The binder covered a patch of a DUF1499 domain-containing protein from Fodinicurvata where loops rich in hydrophobic residues lie beside short stretches of strand and an arginine-rich helix. The binder was an 85-residue minibinder. All structures and binding outcomes described here came from computational prediction, not from measurement.

Target sequence: MSTAQTDVLALSPPATPNWHVAAPDGVREDIAGSRSPLYPLTVAALRTSFRNIVLAQPRISCLYQAQAEREADIYEQRSPVFGFKDVIQVWSLQQNEQPQLSGLVIYSRALTGYYDFGVNRRRVRRWLRDLSRSLERTE

Starting binder sequence: LIKLSPDGRGVPSEDVTREIREIMAEAMAAIRGSGRPDPADPFFVHEVVREVERGFPRVSRAFSEDELEEAKRDVVYVLIQELRQ

Folding the sequences together gives this model.
């Protein structure tokens, strides 16, 4: 499961409240708990920019780099005290209605435990904020 | 848990680890002293969280703001598992 590829359309999070999905408007709104921004970048450029954000995080490992546009990058982050694993899957998608725009679907989940105390949601929000800030600095 | 991270990266110092173990022991004693609430009760989790929050200021400076909530989650999770046994 943790390294297996899943199409974003087939993503089926568990019933336990220990995950979070951010997605662009109109994408998997059935599971997305927050909005992921659109950027004037190609799918590949957006994916590369976000990889830089993620790989700079502490206790992170890249388990798989996407080889095709429908694939996700898969990361693992270990928790700071007991090293429990969270898995983060990231898709970069072109916006259908505005094809010059791309956005991310980010699925962050704990592999252990029932409660995550909002850690997955805060991680996703922080990483997206860092991405947006990094892209503003390159203007 | 003698080693908090399997590969050793990002592991808190030995002093911080000792403080966390003390926080856990204090929390466990407080929860058991309150009559051993039923682990299936939704208020059980709140009580564990409250006890961890009470103790965590002793180590909060060892964690960044982003890591602090994850660190609390780690401790709460282990306490719940131990208290349910």
């Amino acid at each position: 499961m943790s390294t297996a590829q899943t199409d974003v359309l087939a993503l089926s999070p568990p019933a336990t409240p220990n995950w979070h999905v951010a997605a662009p408007d109109g994408v998997r709104e059935d599971i997305a708990g927050s909005r992921s921004p659109l950027y004037p970048l190609t799918v590949a450029a957006l994916r590369t920019s976000f990889r830089n954000i993620v790989l700079a995080q502490p206790r992170i490992s890249c388990l798989y780099q996407a080889q095709a546009e429908r694939e996700a990058d898969i990361y693992e982050q270990r928790s700071p005290v007991f090293g429990f694993k969270d898995v983060i899957q990231v898709w970069s998608l072109q916006q259908n209605e505005q094809p010059q725009l791309s956005g991310l679907v980010i699925y962050s989940r704990a592999l252990t435990g029932y409660y995550d105390f909002g850690v997955n949601r805060r991680r996703v929000r922080r990483w997206l904020r860092d991405l947006s800030r990094s892209l503003e600095r390159t203007e | 848990l003698i080693k908090l991270s399997p590969d050793g990266r990002g592991v808190p110092s030995e002093d911080v680890t000792r403080e966390i173990r003390e926080i856990m022991a204090e929390a466990m004693a407080a929860i058991r002293g309150s009559g051993r609430p039923d682990p299936a009760d939704p208020f059980f989790v709140h009580e564990v969280v409250r006890e961890v929050e009470r103790g965590f200021p002793r180590v909060s400076r060892a964690f960044s703001e982003d890591e602090l909530e994850e660190a609390k989650r780690d401790v709460v999770y282990v306490l719940i598992q131990e208290l349910r046994q």

In the starting model, the binder's helix 4 made most of the contacts. Its acidic residues paired with target Arg59, Arg123 and Arg126, while its later turns lay against target Phe82, Phe84 and Phe117. Binder Ile20, Met24 and Phe63 helped cover the target loop from Pro80 to Phe82. Every edit was made in the binder and compared with the current lead, which was initially the starting design.

## Round 1

The edits were p.Glu67Thr + p.Leu68Arg + p.Ala71Val, all in helix 4. Glu67 had formed a salt bridge with target Arg59, Ala71 had grazed target Pro80 and Val81, and Leu68 had no steady contact. Computed binding went down, and the edits were dropped. Thr67 lay against Pro80 without the bridge, while Val71 packed on Pro80 and Val81 and binder Phe63 lost both. The missing charge pair or the displaced ring may have been responsible.

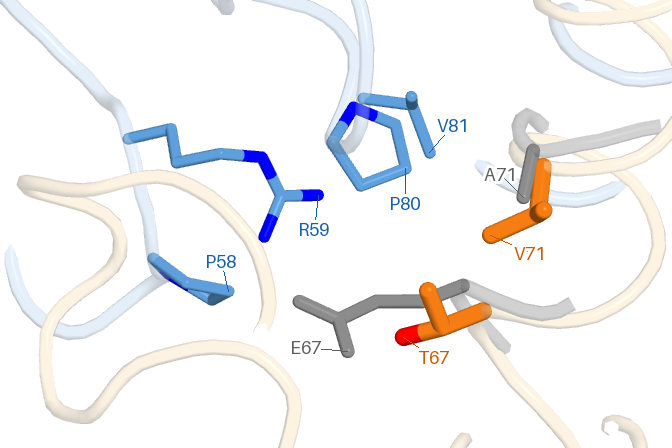
p.Glu67Thr and p.Ala71Val near target Pro58, Arg59, Pro80 and Val81, with old side chains gray, new ones orange and target residues blue. The close-ups each come from a single predicted structure, whose polar contacts are dashed; only those that persist from model to model count as bonds in the text.

## Round 2

Two loop positions changed in p.Leu4Phe + p.Gly10Ser. Leu4 had no lasting target contact, and Gly10 had brushed target Arg59 and Pro80. Computed binding held about level, so the current lead stayed. Phe4 found no partner, and Ser10 rested on Arg59, a gain possibly offset by binder Met24 leaving target Phe82.

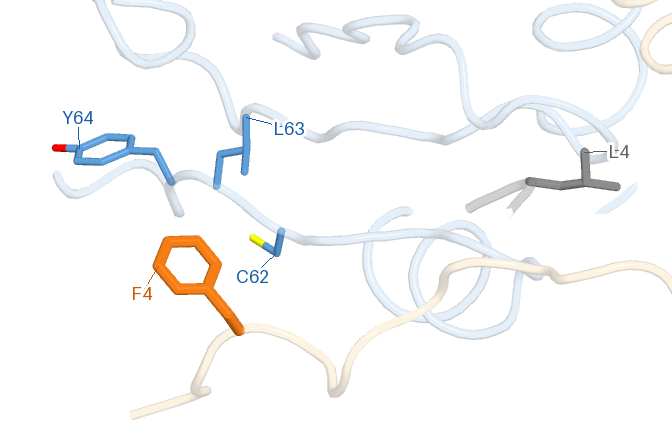
p.Leu4Phe with target Cys62, Leu63 and Tyr64, the old binder laid onto the new pose.

## Round 3

This round tested p.Arg73Lys + p.Val78Ser in helix 4. Arg73 had bridged to target Asp86 and lain along Asp116, Phe117 and Val119, while Val78 had packed against target Phe82 and Phe84. Computed binding went down sharply, and the pair was discarded. The complex could not be modelled with confidence. Serine is a poor partner for aromatic rings and lysine lacks arginine's broad, flat tip, so either edit could have contributed.

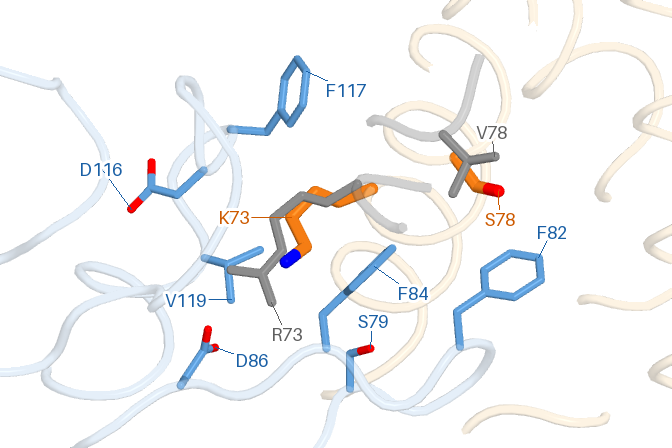
p.Arg73Lys and p.Val78Ser with target Ser79, Phe82, Phe84, Asp86, Asp116, Phe117 and Val119.

## Round 4

Helix 4 next received p.Asp66Glu + p.Arg73Val + p.Asp74Glu. Asp66 had paired with target Arg126, and Arg73 with target Asp86. Asp74 had hydrogen-bonded to target Ser79 and the backbone of Val81 and Phe82. There was little change in computed binding, and nothing was kept. In a shifted pose, both glutamates preserved those polar contacts, Val73 touched only target Phe117, and binder Glu70 gained a bridge to Arg126. The Asp86 bridge therefore seemed dispensable, at least in this combination.

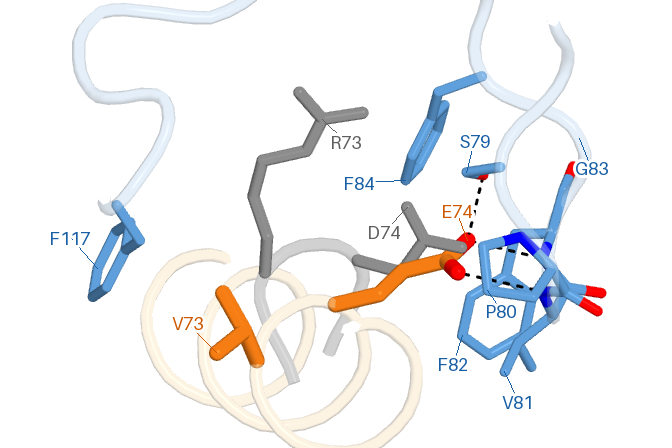
p.Asp74Glu and p.Arg73Val with target Ser79 through Phe84 and Phe117.

## Round 5

In helix 1, p.Ile20Trp + p.Met24Leu replaced residues that had packed on target Val81 and Phe82, respectively. Computed binding went down, leaving the current lead in place. No reliable pose emerged. Tryptophan may have been too bulky beside Val81, although its effect could not be separated from that of Leu24.

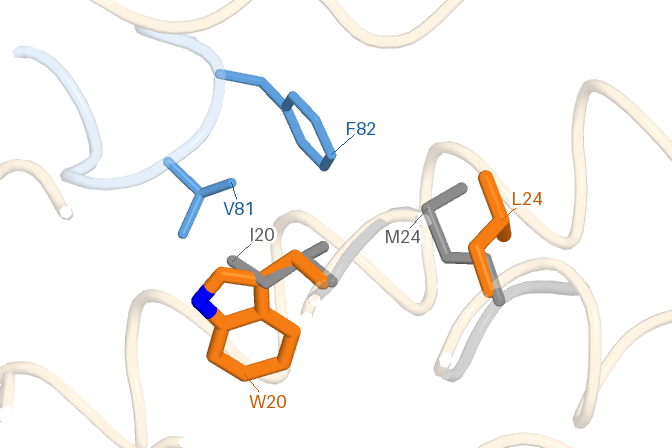
p.Ile20Trp and p.Met24Leu beside target Val81 and Phe82.

## Round 6

The combination p.Ile20Phe + p.Met24Phe + p.Ala71Gly revisited the helix 1 contacts with target Val81 and Phe82, along with Ala71 at the edge of target Pro80 and Val81. A large fall in computed binding followed, and the edits were rejected. The binder's placement was uncertain. The added rings may have crowded the target loop, and glycine may have loosened helix 4.

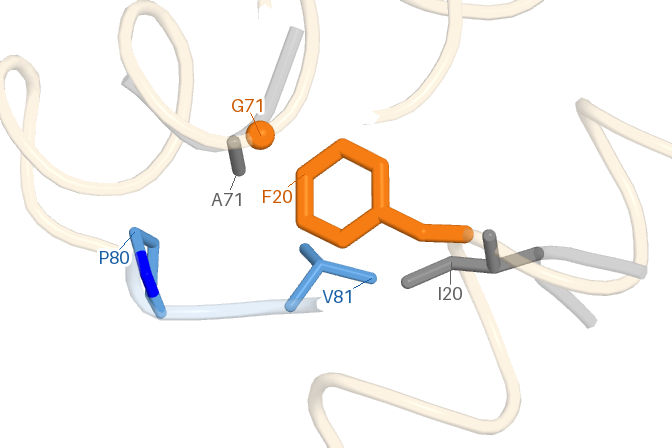
p.Ile20Phe and p.Ala71Gly beside target Pro80 and Val81.

## Round 7

The edits were p.Phe63Tyr + p.Arg73Lys. Phe63, in a loop, had covered target Pro80 and Val81, and Arg73 had reached from target Asp86 to Phe117. Computed binding went down, and neither edit was retained. The model settled on no dependable pose. A hydroxyl might suit the nonpolar contact poorly, but Lys73, shared with round 3, was also a possible cause.

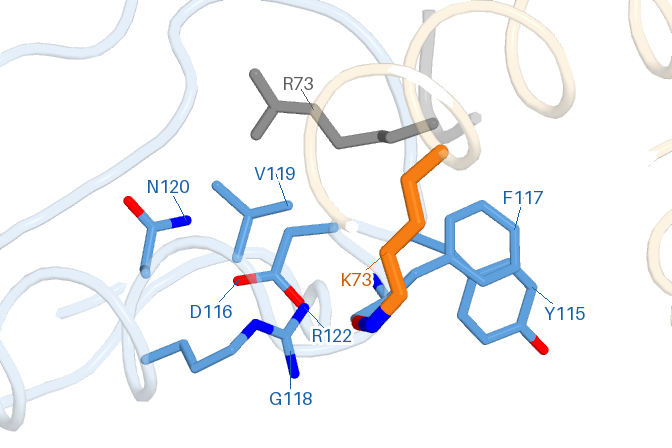
p.Arg73Lys with target Tyr115 through Asn120 and Arg122.

## Round 8

Near the N-terminus, p.Leu4Gln + p.Pro6Gly altered two loop residues without steady target contacts. Computed binding was essentially unchanged, and the current lead stood. Neither new residue engaged the target, which probably explained the tolerance, although some packing elsewhere was lost.

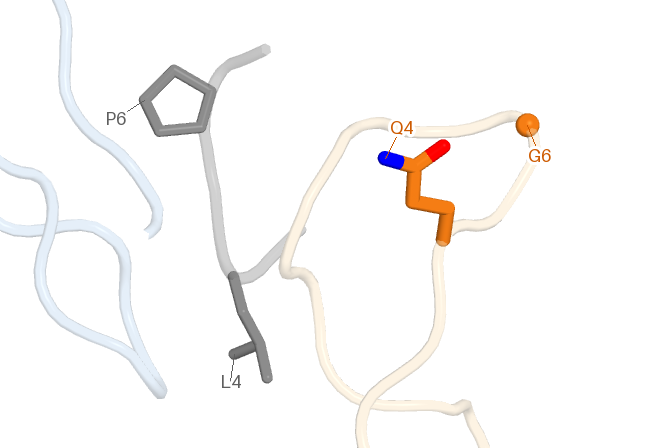
p.Leu4Gln and p.Pro6Gly, the old binder laid onto the new pose, with no target residue close enough to draw.

## Round 9

This round combined p.Lys3Asn + p.Asp74Glu + p.Val75Ile. Lys3 had no regular partner, Asp74 had hydrogen-bonded to the target segment from Ser79 to Phe82, and Val75 had skimmed target Phe82. Computed binding went up, and the variant became the current lead.

The pose shifted. Glu74 kept the hydrogen bonds and also packed on Ser79, Ile75 packed on target Val81, and Asn3 grazed target Phe84, while binder Asp66 lost target Arg126. The longer side chains may have fitted the loop more closely, though Glu74 had brought no net gain in the round 4 combination.

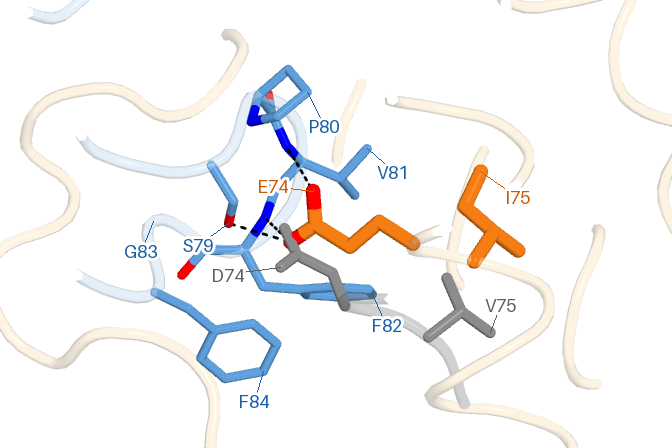
p.Asp74Glu and p.Val75Ile with target Ser79 through Phe84.

## Round 10

In p.Pro37Glu + p.Glu67Leu, the first edit replaced a loop proline with no steady target contact, and the second replaced the salt-bridge partner of target Arg59. Computed binding went down steeply, and both were dropped. No trustworthy pose was obtained. Leucine cannot balance arginine's charge, a likely cost, though losing the proline might also have affected the fold.

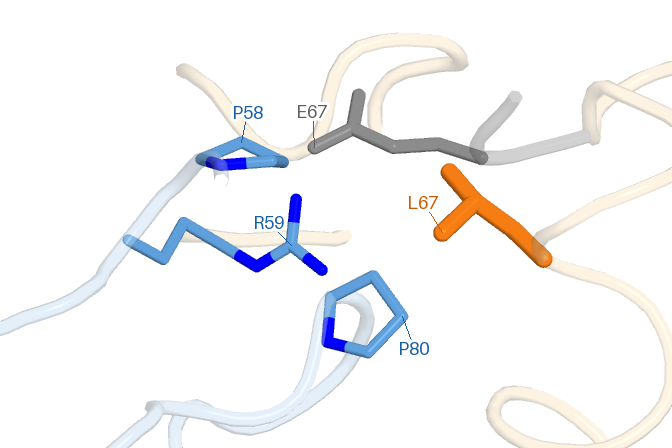
p.Glu67Leu near target Pro58, Arg59 and Pro80.

## Round 11

Next came p.Asn3Arg + p.Phe63Leu + p.Glu67Gln. Asn3 had lightly touched target Phe84, Phe63 had covered target Pro80 and Val81, and Glu67 had paired with target Arg59. The result was a large drop in computed binding, so the current lead remained. The pose was unresolved. Glutamine kept glutamate's size without its charge, again suggesting a role for the acid, but the other edits may have shared the cost.

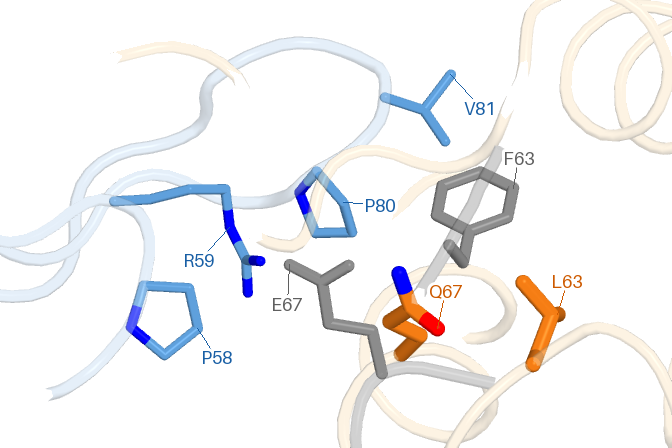
p.Glu67Gln and p.Phe63Leu with target Pro58, Arg59, Pro80 and Val81.

## Round 12

The edits p.Gly10Phe + p.Val11Trp + p.Tyr77Trp introduced large aromatic side chains. Loop residues Gly10 and Val11 had only skirted the target around Pro80, while Tyr77 in helix 4 had packed on target Tyr115 and Phe117. Computed binding went down, and the set was discarded. Phe10 grazed target Arg59 and Arg78, Trp11 lay on target Gly83, and Trp77 added target Tyr114 to the existing partners. These contacts did not explain the decline.

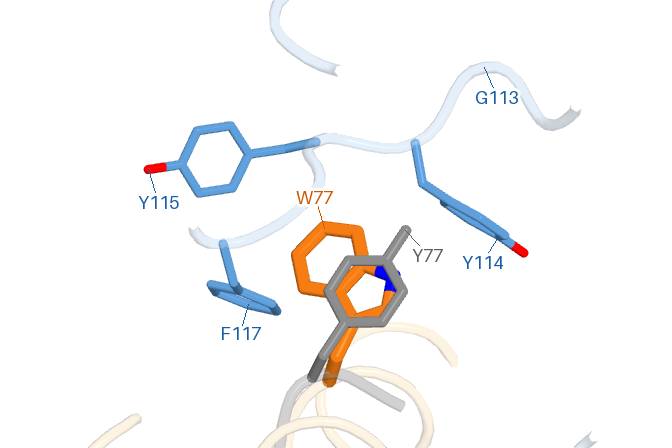
p.Tyr77Trp with target Gly113, Tyr114, Tyr115 and Phe117.

## Round 13

The pair p.Phe56Lys + p.Glu67Leu changed a loop residue with no stable target contact and the acid facing target Arg59. Computed binding went far down, and the variant was set aside. As in round 10, which shared Leu67, no confident placement was found, consistent with a need for negative charge there.

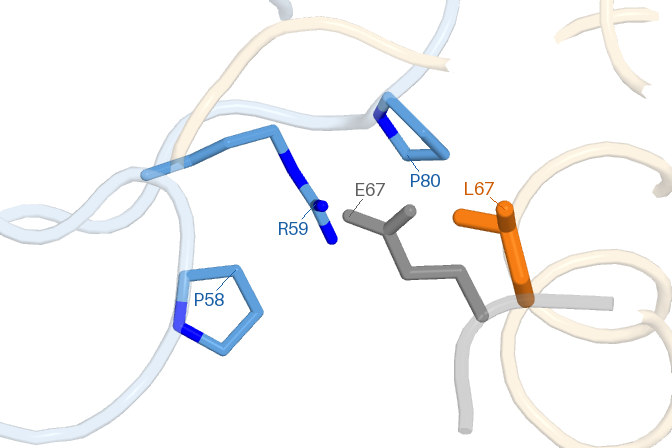
p.Glu67Leu beside target Pro58, Arg59 and Pro80.

## Round 14

Three loop positions changed in p.Leu1Val + p.Gly10Trp + p.Phe63Asn. Leu1 had no steady partner, Gly10 had brushed target Arg59, Ser79 and Pro80, and Phe63 had packed on target Pro80 and Val81. Computed binding went down markedly, and none was kept. The model gave no credible pose. Asparagine probably covered the nonpolar loop poorly, and tryptophan may not have fitted in glycine's place.

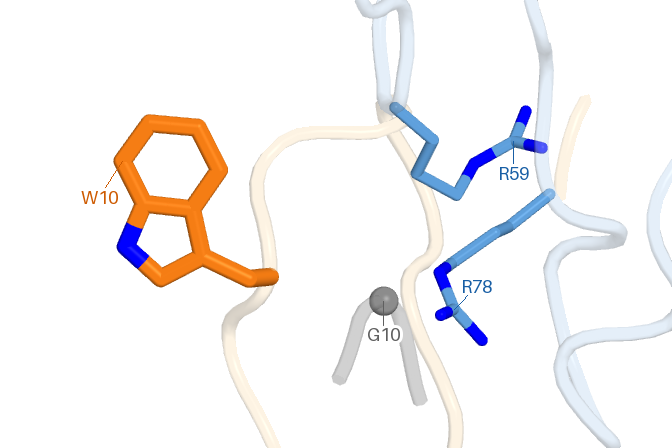
p.Gly10Trp with target Arg59 and Arg78, the variant laid onto the earlier design's pose.

## Round 15

This round tested p.Glu53Met + p.Phe56Lys, in helix 2 and a nearby loop. Neither original residue had steady contact with the target. Computed binding went up by a large margin, making this the current lead.

The new residues did not engage the target either, but the pose shifted. Binder Pro42 and Phe43 now packed on target Tyr115, Phe43 also met target Phe117, and binder Arg73 moved away from the like-charged target Arg122. The effect was presumably indirect, perhaps through repacking of the binder. The result also pointed to Leu67 as the likelier liability in round 13.

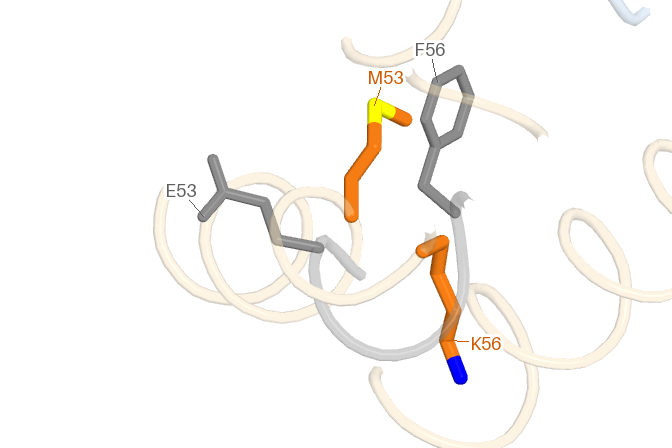
p.Glu53Met and p.Phe56Lys, with no target residue close enough to draw.

## Round 16

The edits were p.Leu4Ile + p.Phe63Glu + p.Glu65Asp. In the current lead, Leu4 had packed on target Val81 and shared a backbone hydrogen bond with it. Phe63 had covered target Pro80 and Val81, and Glu65 in helix 4 had bridged to target Arg122.

Computed binding went down heavily, and the edits were rejected. Ile4 kept the packing but not the hydrogen bond, and neither Glu63 nor Asp65 held a target contact. Binder Glu69 took over the Arg122 bridge, so losing the ring at position 63 was plausibly the greater cost.

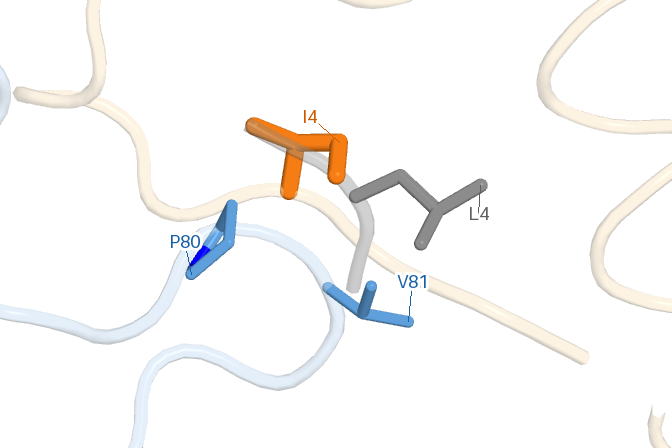
p.Leu4Ile beside target Pro80 and Val81.

## Round 17

The combination p.Pro6Ser + p.Ser13Glu + p.Val76Thr changed residues without steady target contacts in a loop and helix 1, plus Val76 in helix 4, which had packed on target Phe117. Computed binding went up, and the edits were carried forward. Thr76, similar in shape to valine, stayed on Phe117, while Ser6 and Glu13 remained unengaged. Binder Ser5 gained contact with target Arg59, possibly because removing the adjacent proline freed the loop.

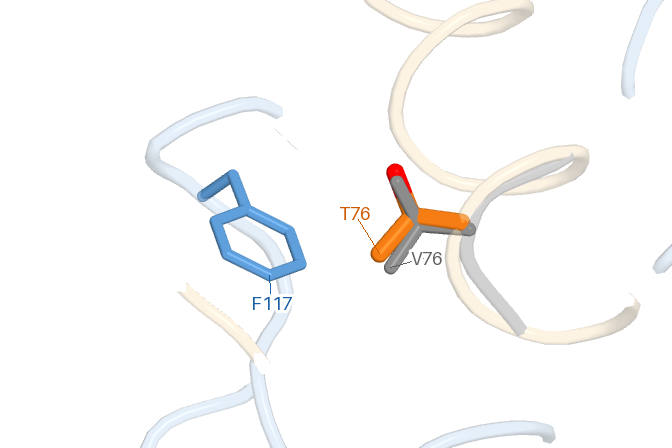
p.Val76Thr beside target Phe117.

## The final design

The round 17 design was best overall, with a confidently modelled interface and computed binding far above the start. It carried p.Lys3Asn + p.Pro6Ser + p.Ser13Glu + p.Glu53Met + p.Phe56Lys + p.Asp74Glu + p.Val75Ile + p.Val76Thr.

Final binder sequence: LINLSSDGRGVPEEDVTREIREIMAEAMAAIRGSGRPDPADPFFVHEVVREVMRGKPRVSRAFSEDELEEAKREITYVLIQELRQ

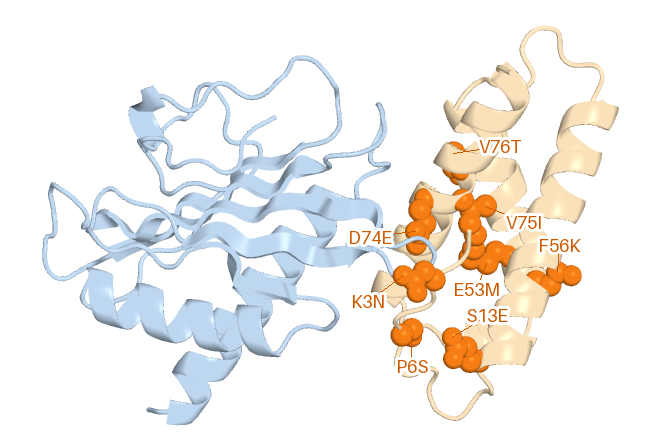
The whole final complex, with the target pale blue, the binder pale orange and side chains that differ from the start as orange spheres.

## What the predictions favored

The predictions favored nonpolar cover for the target's Pro80 to Phe84 loop, supplied by binder Ile2, Leu4, Ile20, Met24, Phe63, Tyr77 and Val78. An acid at binder position 74, finally glutamate, hydrogen-bonded to target Ser79 and the loop backbone. Binder Asn3 and Ser5 added backbone hydrogen bonds to target Val81 and Pro80.

Toward target Arg59, Arg122, Arg123 and Arg126, the models favored acids at binder positions 65, 66, 67 and 70. Binder Phe43 covered target Tyr115 and Phe117, supported by Pro42, His46 and Thr76. Binder Arg73 paired with target Asp86, although valine was tolerated in one combination.

Computed binding went down in every variant that replaced binder Glu67 or Phe63, placed lysine at 73, or put an aromatic ring at 10 or 20. Because edits always came in groups, these were patterns to avoid rather than isolated effects. The largest predicted gain came from positions 53 and 56, away from the interface, so residues that may position the contact surface also deserved attention.